Q: The target is UPF0235 protein KDA68_10360 from a Planctomycetaceae bacterium: MSDLPPYLEAHPDGVLVTVQARAGGSRNAITETQGDALKMMVTQVPEKGKANKVLCEVLARGLGLRKSQVELISGETSPRKKFLIRGTTVDELALRLASN

The starting binder is a nanobody: QVQLVESGGGLVQAGGSLRLACIASGRTFRLGQNAWFRQAPGKEREFVAAISWFSDRTYYGESVKGRFTISRDNAKNTVYLQMNRLKPEDTAVYFCAAIRIIILDDPRPEDFRFWGQGTQVTVSS

Backbone model:
Amino acid sequence: MSDLPPYLEAHPDGVLVTVQARAGGSRNAITETQGDALKMMVTQVPEKGKANKVLCEVLARGLGLRKSQVELISGETSPRKKFLIRGTTVDELALRLASN
Amino acid sequence: QVQLVESGGGLVQAGGSLRLACIASGRTFRLGQNAWFRQAPGKEREFVAAISWFSDRTYYGESVKGRFTISRDNAKNTVYLQMNRLKPEDTAVYFCAAIRIIILDDPRPEDFRFWGQGTQVTVSS
């Protein structure tokens, strides 16, 4: 499907989002790129999983989701991470993105 | 490239209203924000309002909360700023801005890549 962003993929429990993350940055931000990952920056420094918690919150806020829908499932210590979004499907999320 | 053109500025008496429009042309953004900034003579450019394209989440500067409303019409590629209960302190050049990034903190002018030419708003007593 050429319209599906490459950073999204289907999962039995929802949607996987691939993220390239940077902790300890100057801003909380989400950037769509042409690559296979959303770039994310958070101001929280990388300490005892605090940055990962903030990444979940920022991703939820940026995509208009509840925080409880977003769970980090891989890449706990890597800048390249995968988050599971529950309560939606790739088709539903892609439809929302296509309206732009 | 994205082009932004503002309209709707002008002279208005204090207590009055104006609606600014920002018409975008060029690429469609899936994840991004539109914003309004303003600059009075001798002052730094000040954040006024922003709207996220995907979530329709809105953000307002403290000096305009409750008086200004940002909105958009995707069919017309237009972002609006409804300005009510205008004060002389609102006198400024108003700029439309856009970016392909969703910024969750207070937006600053340096965060935005695309800018319009600006439209003058003058509020007289």
């Amino acid at each position: 499907m050429s319209d599906l962003p490459p950073y999204l993929e289907a999962h039995p429990d929802g949607v996987l989002v691939t993220v390239q993350a940077r902790a300890g940055g100057s801003r909380n931000a989400i950037t769509e790129t042409q690559g296979d990952a959303l770039k994310m920056m958070v101001t929280q420094v990388p300490e005892k999983g605090k940055a990962n918690k903030v990444l979940c919150e920022v991703l939820a806020r940026g995509l208009g989701l509840r925080k409880s829908q977003v769970e980090l499932i891989s890449g706990e210590t890597s800048p390249r991470k995968k988050f599971l979004i529950r309560g939606t499907t790739v088709d539903e999320l892609a439809l929302r993105l296509a309206s732009n | 490239q994205v082009q932004l053109v503002e309209s709707g500025g002008g002279l208005v008496q204090a207590g009055g209203s104006l609606r600014l429009a920002c018409i975008a042309s060029g690429r469609t953004f899936r994840l991004g924000q539109n914003a309004w900034f303003r600059q009075a003579p001798g002052k730094e450019r000040e954040f006024v309002a922003a709207i996220s394209w995907f979530s329709d989440r809105t953000y307002y500067g403290e000096s305009v909360k409750g008086r200004f409303t940002i909105s958009r019409d995707n069919a017309k590629n237009t972002v609006y700023l409804q300005m009510n209960r205008l004060k002389p302190e609102d006198t400024a050049v108003y700029f439309c801005a856009a970016i392909r990034i969703i910024i969750l903190d207070d937006p600053r002018p340096e965060d935005f890549r695309f800018w319009g030419q600006g439209t003058q708003v003058t509020v007289s007593s």

Where do they meet?

A: The binder's CDR3 runs along the target's N28–T31 strand and reaches target R27 and the V58–L63 helix. CDR2 meets target L63, R96 and L97, while CDR1 lies near target E32 and N100. Numbering is sequential along each chain, without an antibody scheme. All structures and outcomes here are computed by a structure prediction model, and nothing is measured in a lab.

Q: The first round is F29S in CDR1, where F29 only grazes target N100. Does it help or harm binding?

A: Neither, really, as predicted. The serine just brushes target E32, so one marginal contact replaces another. The parent, meaning the best design so far, stays.

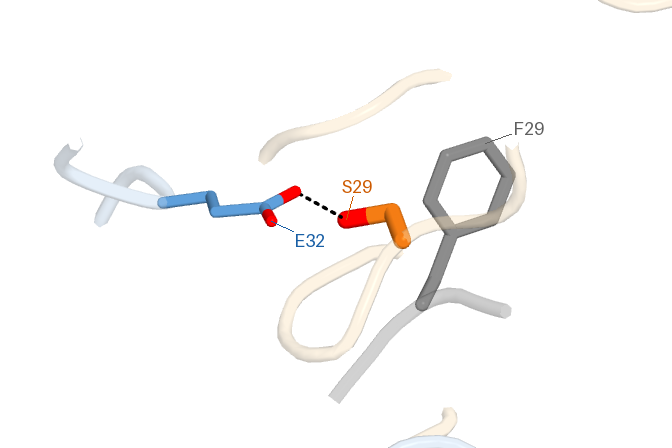
F29S near target E32, with the old side chain gray, the new one orange and target residues blue. These views use one predicted model apiece and draw its polar contacts as dashes; the description keeps to bonds found in a majority of the models.

Q: In CDR3, I101 rests against target T31. Is I101T a gain or a loss?

A: Seemingly a gain in predicted binding, and it enters the parent. T101 hydrogen-bonds to target T31, and the binder's L31 gains a backbone hydrogen bond to target E32. Threonine keeps isoleucine's branching but adds a hydroxyl, which probably suits this polar neighbor.

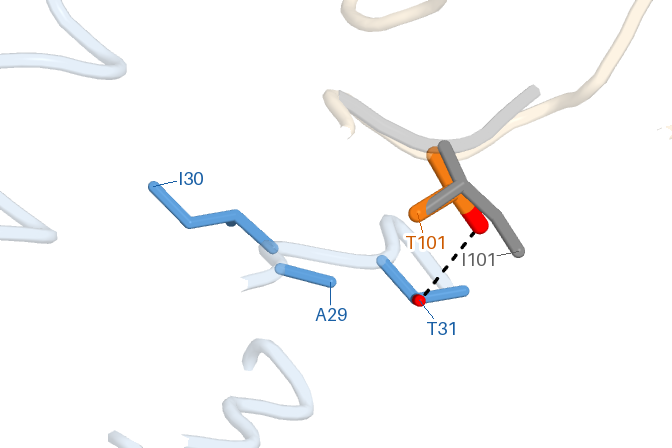
I101T beside target A29, I30 and T31.

Q: In CDR2, S52 has no lasting contact, and F54 sits against target L63, R96 and L97. Does S52N/F54V leave affinity intact?

A: Predicted affinity actually increases, and both mutations carry forward. N52 hydrogen-bonds to the target's G62 backbone, while V54 keeps the same partners. The longer amide may add an anchor while valine suffices for packing, but their contributions aren't separated.

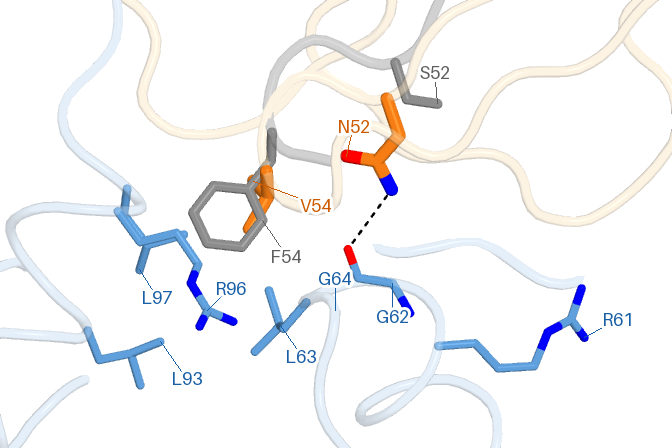
S52N/F54V with target G62, L63, R96 and L97.

Q: The binder's R57 is near target R61, its R108 lies against target R27, and I103 skims target R27–A29. Is binding preserved in R57M/I103W/R108L?

A: No, predicted binding is greatly reduced, so the parent stays. M57 touches target R61, and L108 hardly reaches target R27. W103 wedges between strand and helix, bonding to the target's I30 backbone, while the binder's L31 loses target E32. The bulky ring may displace the loops, outweighing any relief of charge repulsion.

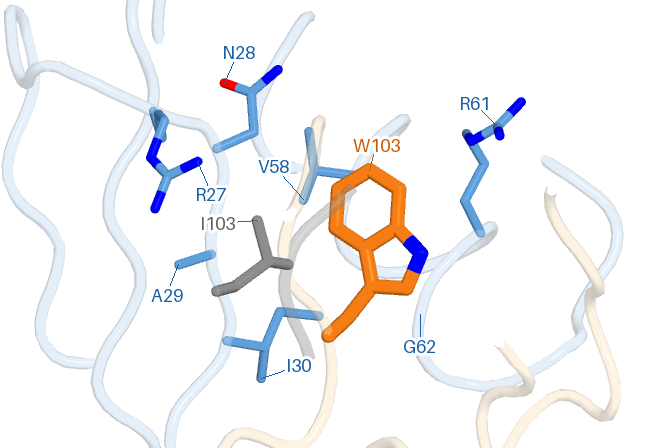
I103W among target N28, I30, V58, R61 and G62.

Q: F29's backbone now bonds to target S99, and CDR2's W53 has no stable contact. Is F29S/W53R an upgrade?

A: Yes, a predicted upgrade, and both are kept. S29 hydrogen-bonds to target E32, which loses its salt bridge with the binder's R30. R53 makes no lasting contact. CDR1 seems to resettle, but F29S alone was neutral in an earlier parent, so the credit is uncertain.

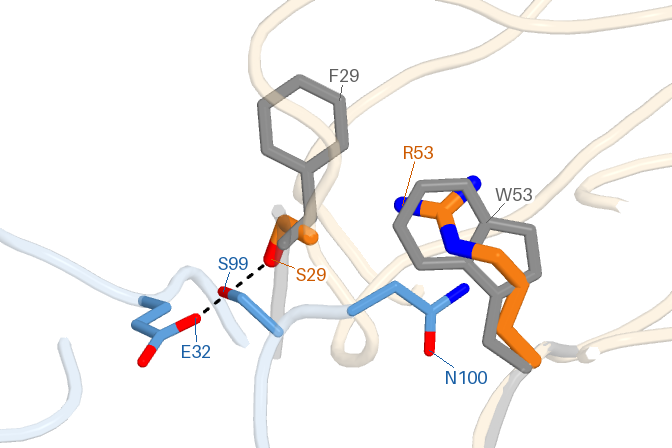
F29S/W53R with target E32, S99 and N100.

Q: The binder's R30 leans on target L97 and A98, while its N34 and I99 make no regular contact. R30N/N34D/I99T: keep, cut, or indifferent?

A: Keep all three; predicted binding improves. N30 hydrogen-bonds to the backbone of target R96 and L97, and the binder's L31 now also meets L97. A short amide plausibly suits this helix end, though D34 and T99, still out of contact, could act indirectly.

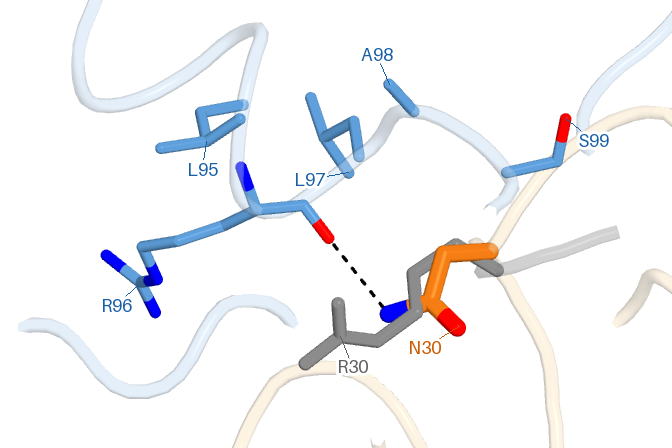
R30N beside target R96, L97 and A98.

Q: In CDR3, D106 bonds to target R27 through its backbone. Does D106E help or harm?

A: Neither, by prediction, and the parent is unchanged. The backbone bond, which needs no particular side chain, survives, though the binder's D105 loses a hydrogen bond to target N28.

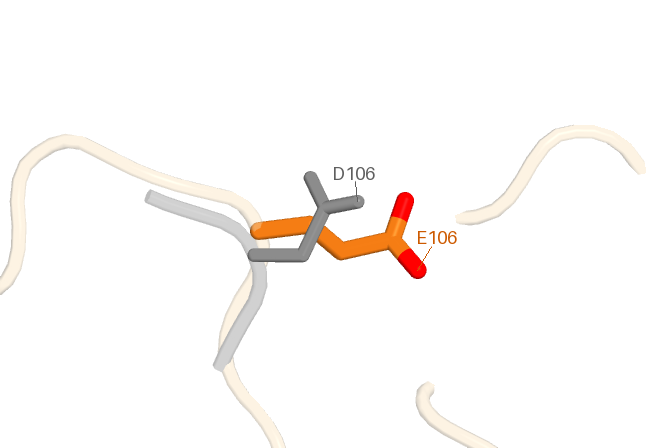
D106E, with no target residue close enough to be drawn.

Q: The binder's V54 touches target L63 and L97, R100 pairs with target E32 backbone to backbone, and T101 bonds to target T31. Is V54I/R100E/T101F a gain or a loss?

A: Seemingly a large loss in predicted binding, so it is dropped. I54 touches target L63 and R96, but E100 and F101 lose their hydrogen bonds, and CDR1 loosens. An acid near target E32 and a ring replacing the hydroxyl are both plausible causes.

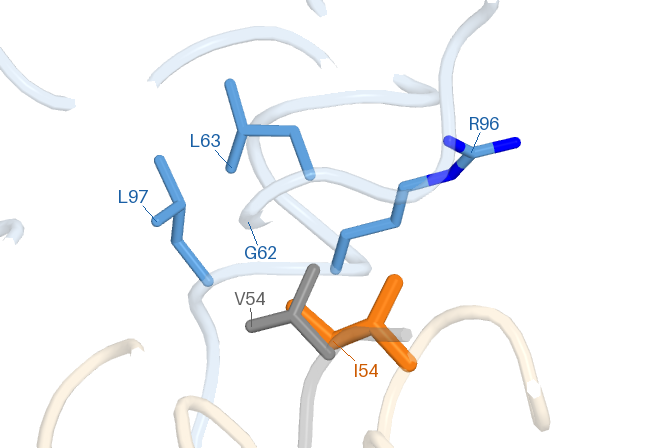
V54I with target L63, R96 and L97.

Q: S29 hydrogen-bonds to target E32 and the target's L97 backbone. Does S29H leave affinity intact?

A: Yes, predicted affinity is intact, and the parent keeps serine. H29 lies against target E32 without either bond, suggesting those bonds are replaceable.

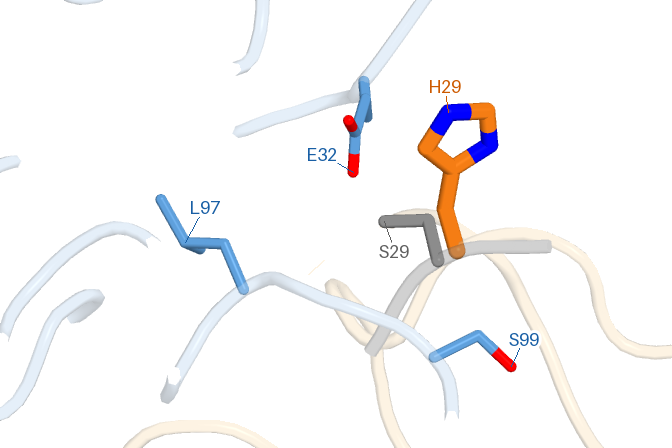
S29H near target E32, L97 and S99.

Q: The binder's D56 has no firm contact, R57 is near target R61, and D106's backbone holds target R27. Is binding preserved in D56G/R57G/D106L?

A: Yes, essentially preserved in the model, with no change of parent. Neither glycine engages the target, and L106 retains the backbone bond. These three charges appear dispensable together.

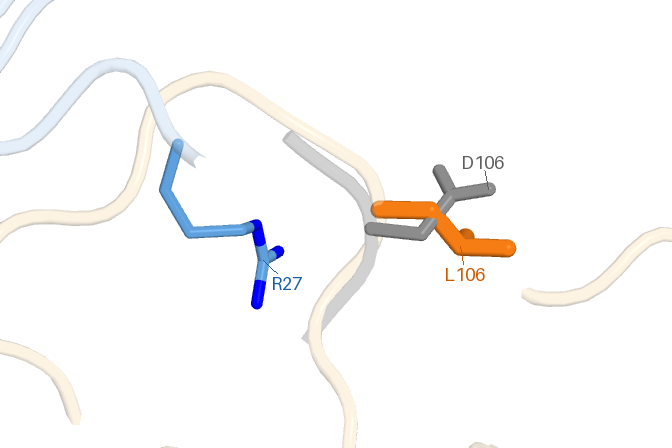
D106L beside target R27.

Q: I102 pairs with the target's I30 backbone and touches target G62. D105 salt-bridges target R27 and bonds to target N28, and D106's backbone holds R27. Is I102G/D105E/D106N an upgrade?

A: No, a large predicted downgrade, and it is discarded. The pose shifts: the binder's I103 takes over G102's former role, E105 bonds to target N28 but bridges to target R61, and CDR1 loses contacts. N106 keeps its bond. CDR3 seems to slip by one residue along the target strand.

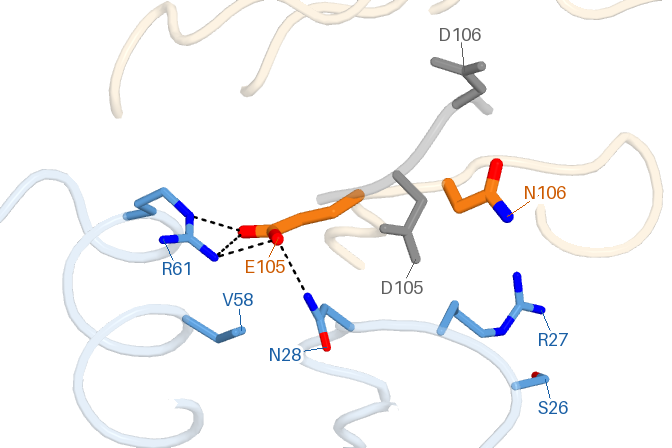
D105E/D106N with target R27, N28 and R61.

Q: The binder's T28 grazes target S99, I103 grazes target R27 and N28, and D105 bonds to both of those. T28R/I103L/D105E: keep, cut, or indifferent?

A: Cut; predicted binding worsens. R28 stays peripheral, L103 pairs with the target's I30 backbone, and E105 again bridges to target R61 as CDR1 loses hydrogen bonds. The longer acid may pull CDR3 out of register, though this round doesn't isolate it.

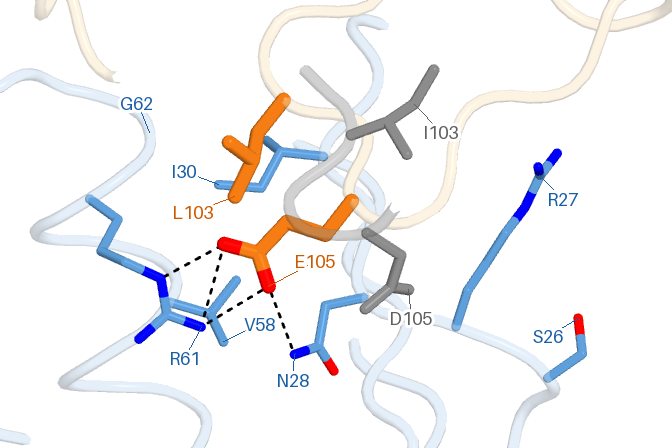
I103L/D105E with target N28, I30, R61 and G62.

Q: D105 still holds target R27 and N28, and P107 just brushes R27. Does D105G/P107Q help or harm?

A: It is predicted to help, and both join the parent. Neither new residue keeps a target contact, and the binder's L104 stops packing against target N28. The contacts don't explain this gain; a more flexible loop is only a guess.

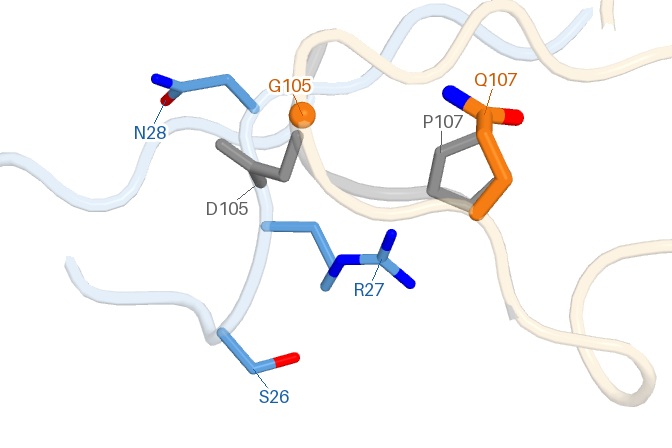
D105G/P107Q near target S26, R27 and N28.

Q: D106's backbone still bonds to target R27. In this parent, is D106E a gain or a loss?

A: Seemingly neither; a predicted wash, so aspartate stays. The backbone bond persists, and the extra side-chain length apparently adds nothing.

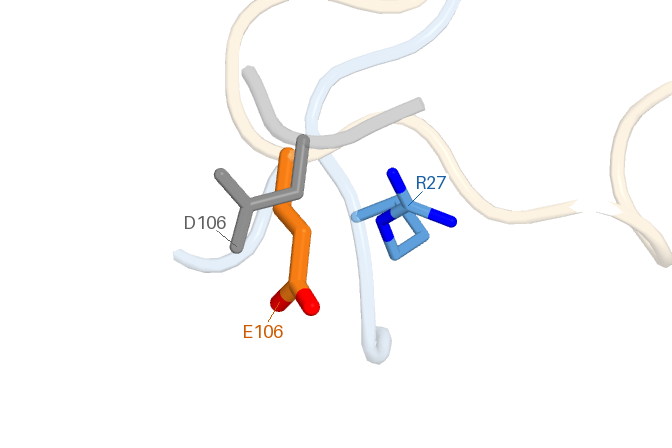
D106E beside target R27.

Q: CDR2's S55 lightly touches target R61–G64. Does S55N leave affinity intact?

A: Yes, it is predicted to be intact, and the parent stands. N55 bonds to the target's R61 backbone and touches target G64. The new bond may merely replace bonds to water.

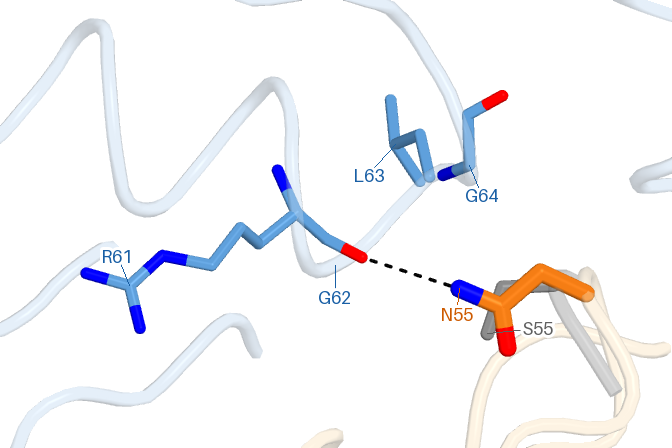
S55N beside target R61, G62, L63 and G64.

Q: The binder's L31 nestles against target I30, E32 and L97. Is binding preserved in L31I?

A: Yes, essentially preserved by prediction, so leucine stays. The isoleucine trades target I30 for target Y7 and L38, and the binder's S29 bonds to the target's L97 backbone. This patch seems to accept either shape.

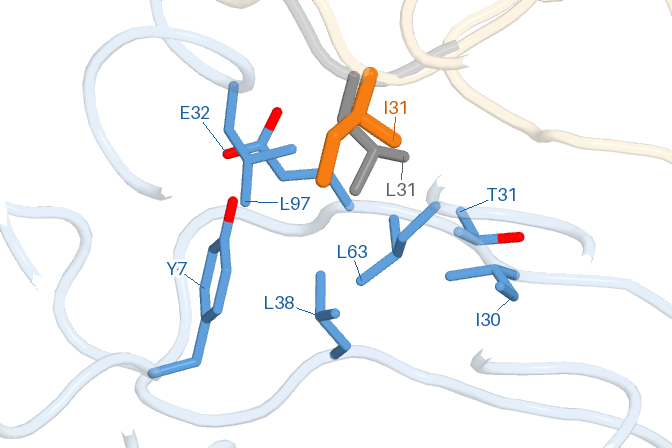
L31I among target Y7, I30, E32, L38 and L97.

Q: With L31 in that same patch and D106's backbone on target R27, is L31H/D106H an upgrade?

A: No, more of a predicted sidegrade, and it isn't adopted. H31 touches target I30 and E32 and bonds to I30's backbone, perhaps offsetting the lost contact with target L97. H106 keeps the usual bond.

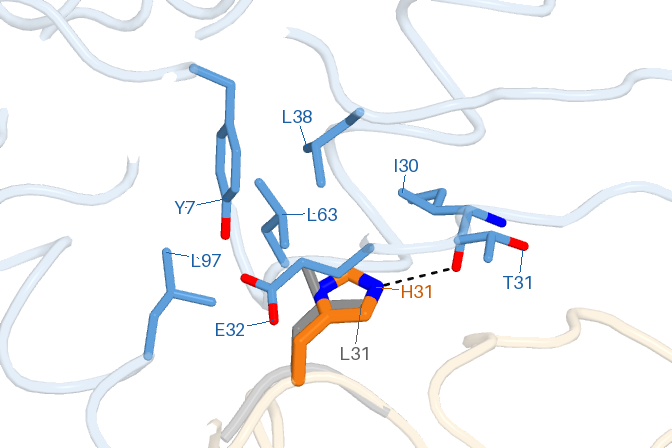
L31H among target I30, E32 and L97.

Q: The binder's N52 bonds to the target's G62 backbone, and R100 pairs with the target's E32 backbone. N52P/R100F: keep, cut, or indifferent?

A: Cut; predicted binding worsens sharply. Both hydrogen bonds vanish, and new contacts from the binder's N30 and L104 don't compensate. Proline lacks the amide and may distort CDR2, while phenylalanine may unsettle CDR3's pairing.

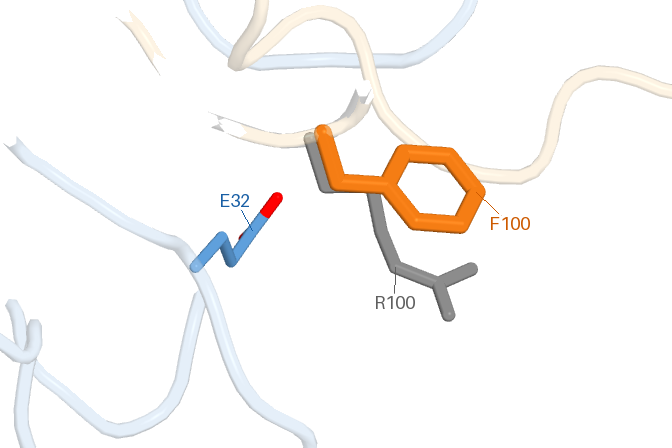
R100F beside target E32.

Q: Which design comes out best?

A: The parent formed by D105G/P107Q, which also carries F29S, R30N, N34D, S52N, W53R, F54V, I99T and I101T. It has a confidently modelled interface and is predicted to bind far better than the start.

Its sequence is: QVQLVESGGGLVQAGGSLRLACIASGRTSNLGQDAWFRQAPGKEREFVAAINRVSDRTYYGESVKGRFTISRDNAKNTVYLQMNRLKPEDTAVYFCAATRTIILGDQRPEDFRFWGQGTQVTVSS

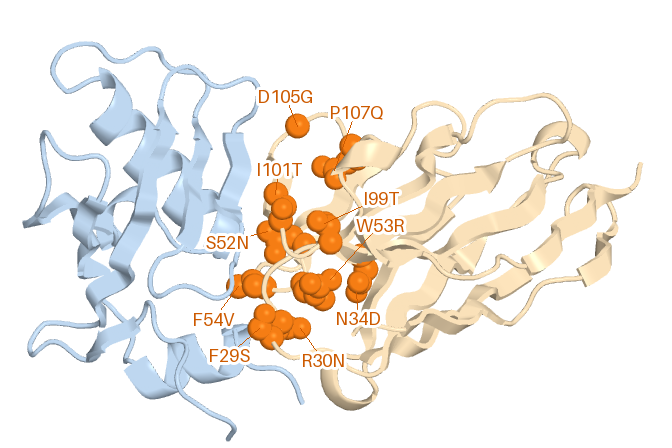
The final complex, with the target pale blue, the binder pale orange and side chains that differ from the start as orange spheres.

Q: What does this target want from a binder?

A: The predictions favor a CDR3 held in register, with the backbones of R100, I102 and L104 paired to target E32, I30 and N28. Hydrophobic side chains at binder 102 and 104 cover the target's V58–G62 helix, and binder D111 salt-bridges target R27. Threonine at binder 101, facing target T31, is the only gain traced to a single mutation.

Around that core, the predictions favor asparagines at binder 30 and 52 to bond with the target's backbone, and a modest hydrophobe at 54 against target L63 and L97. Binder positions 29, 31, 55 and 106 tolerate the alternatives tried, and 105 can be glycine.

They disfavor replacing R100, putting proline at 52, glycine at 102 or glutamate at 105, and placing bulky rings at 101 or 103, although each warning comes from combined mutations. Extra contacts seem to count for little when they disturb the strand pairing or loosen CDR1.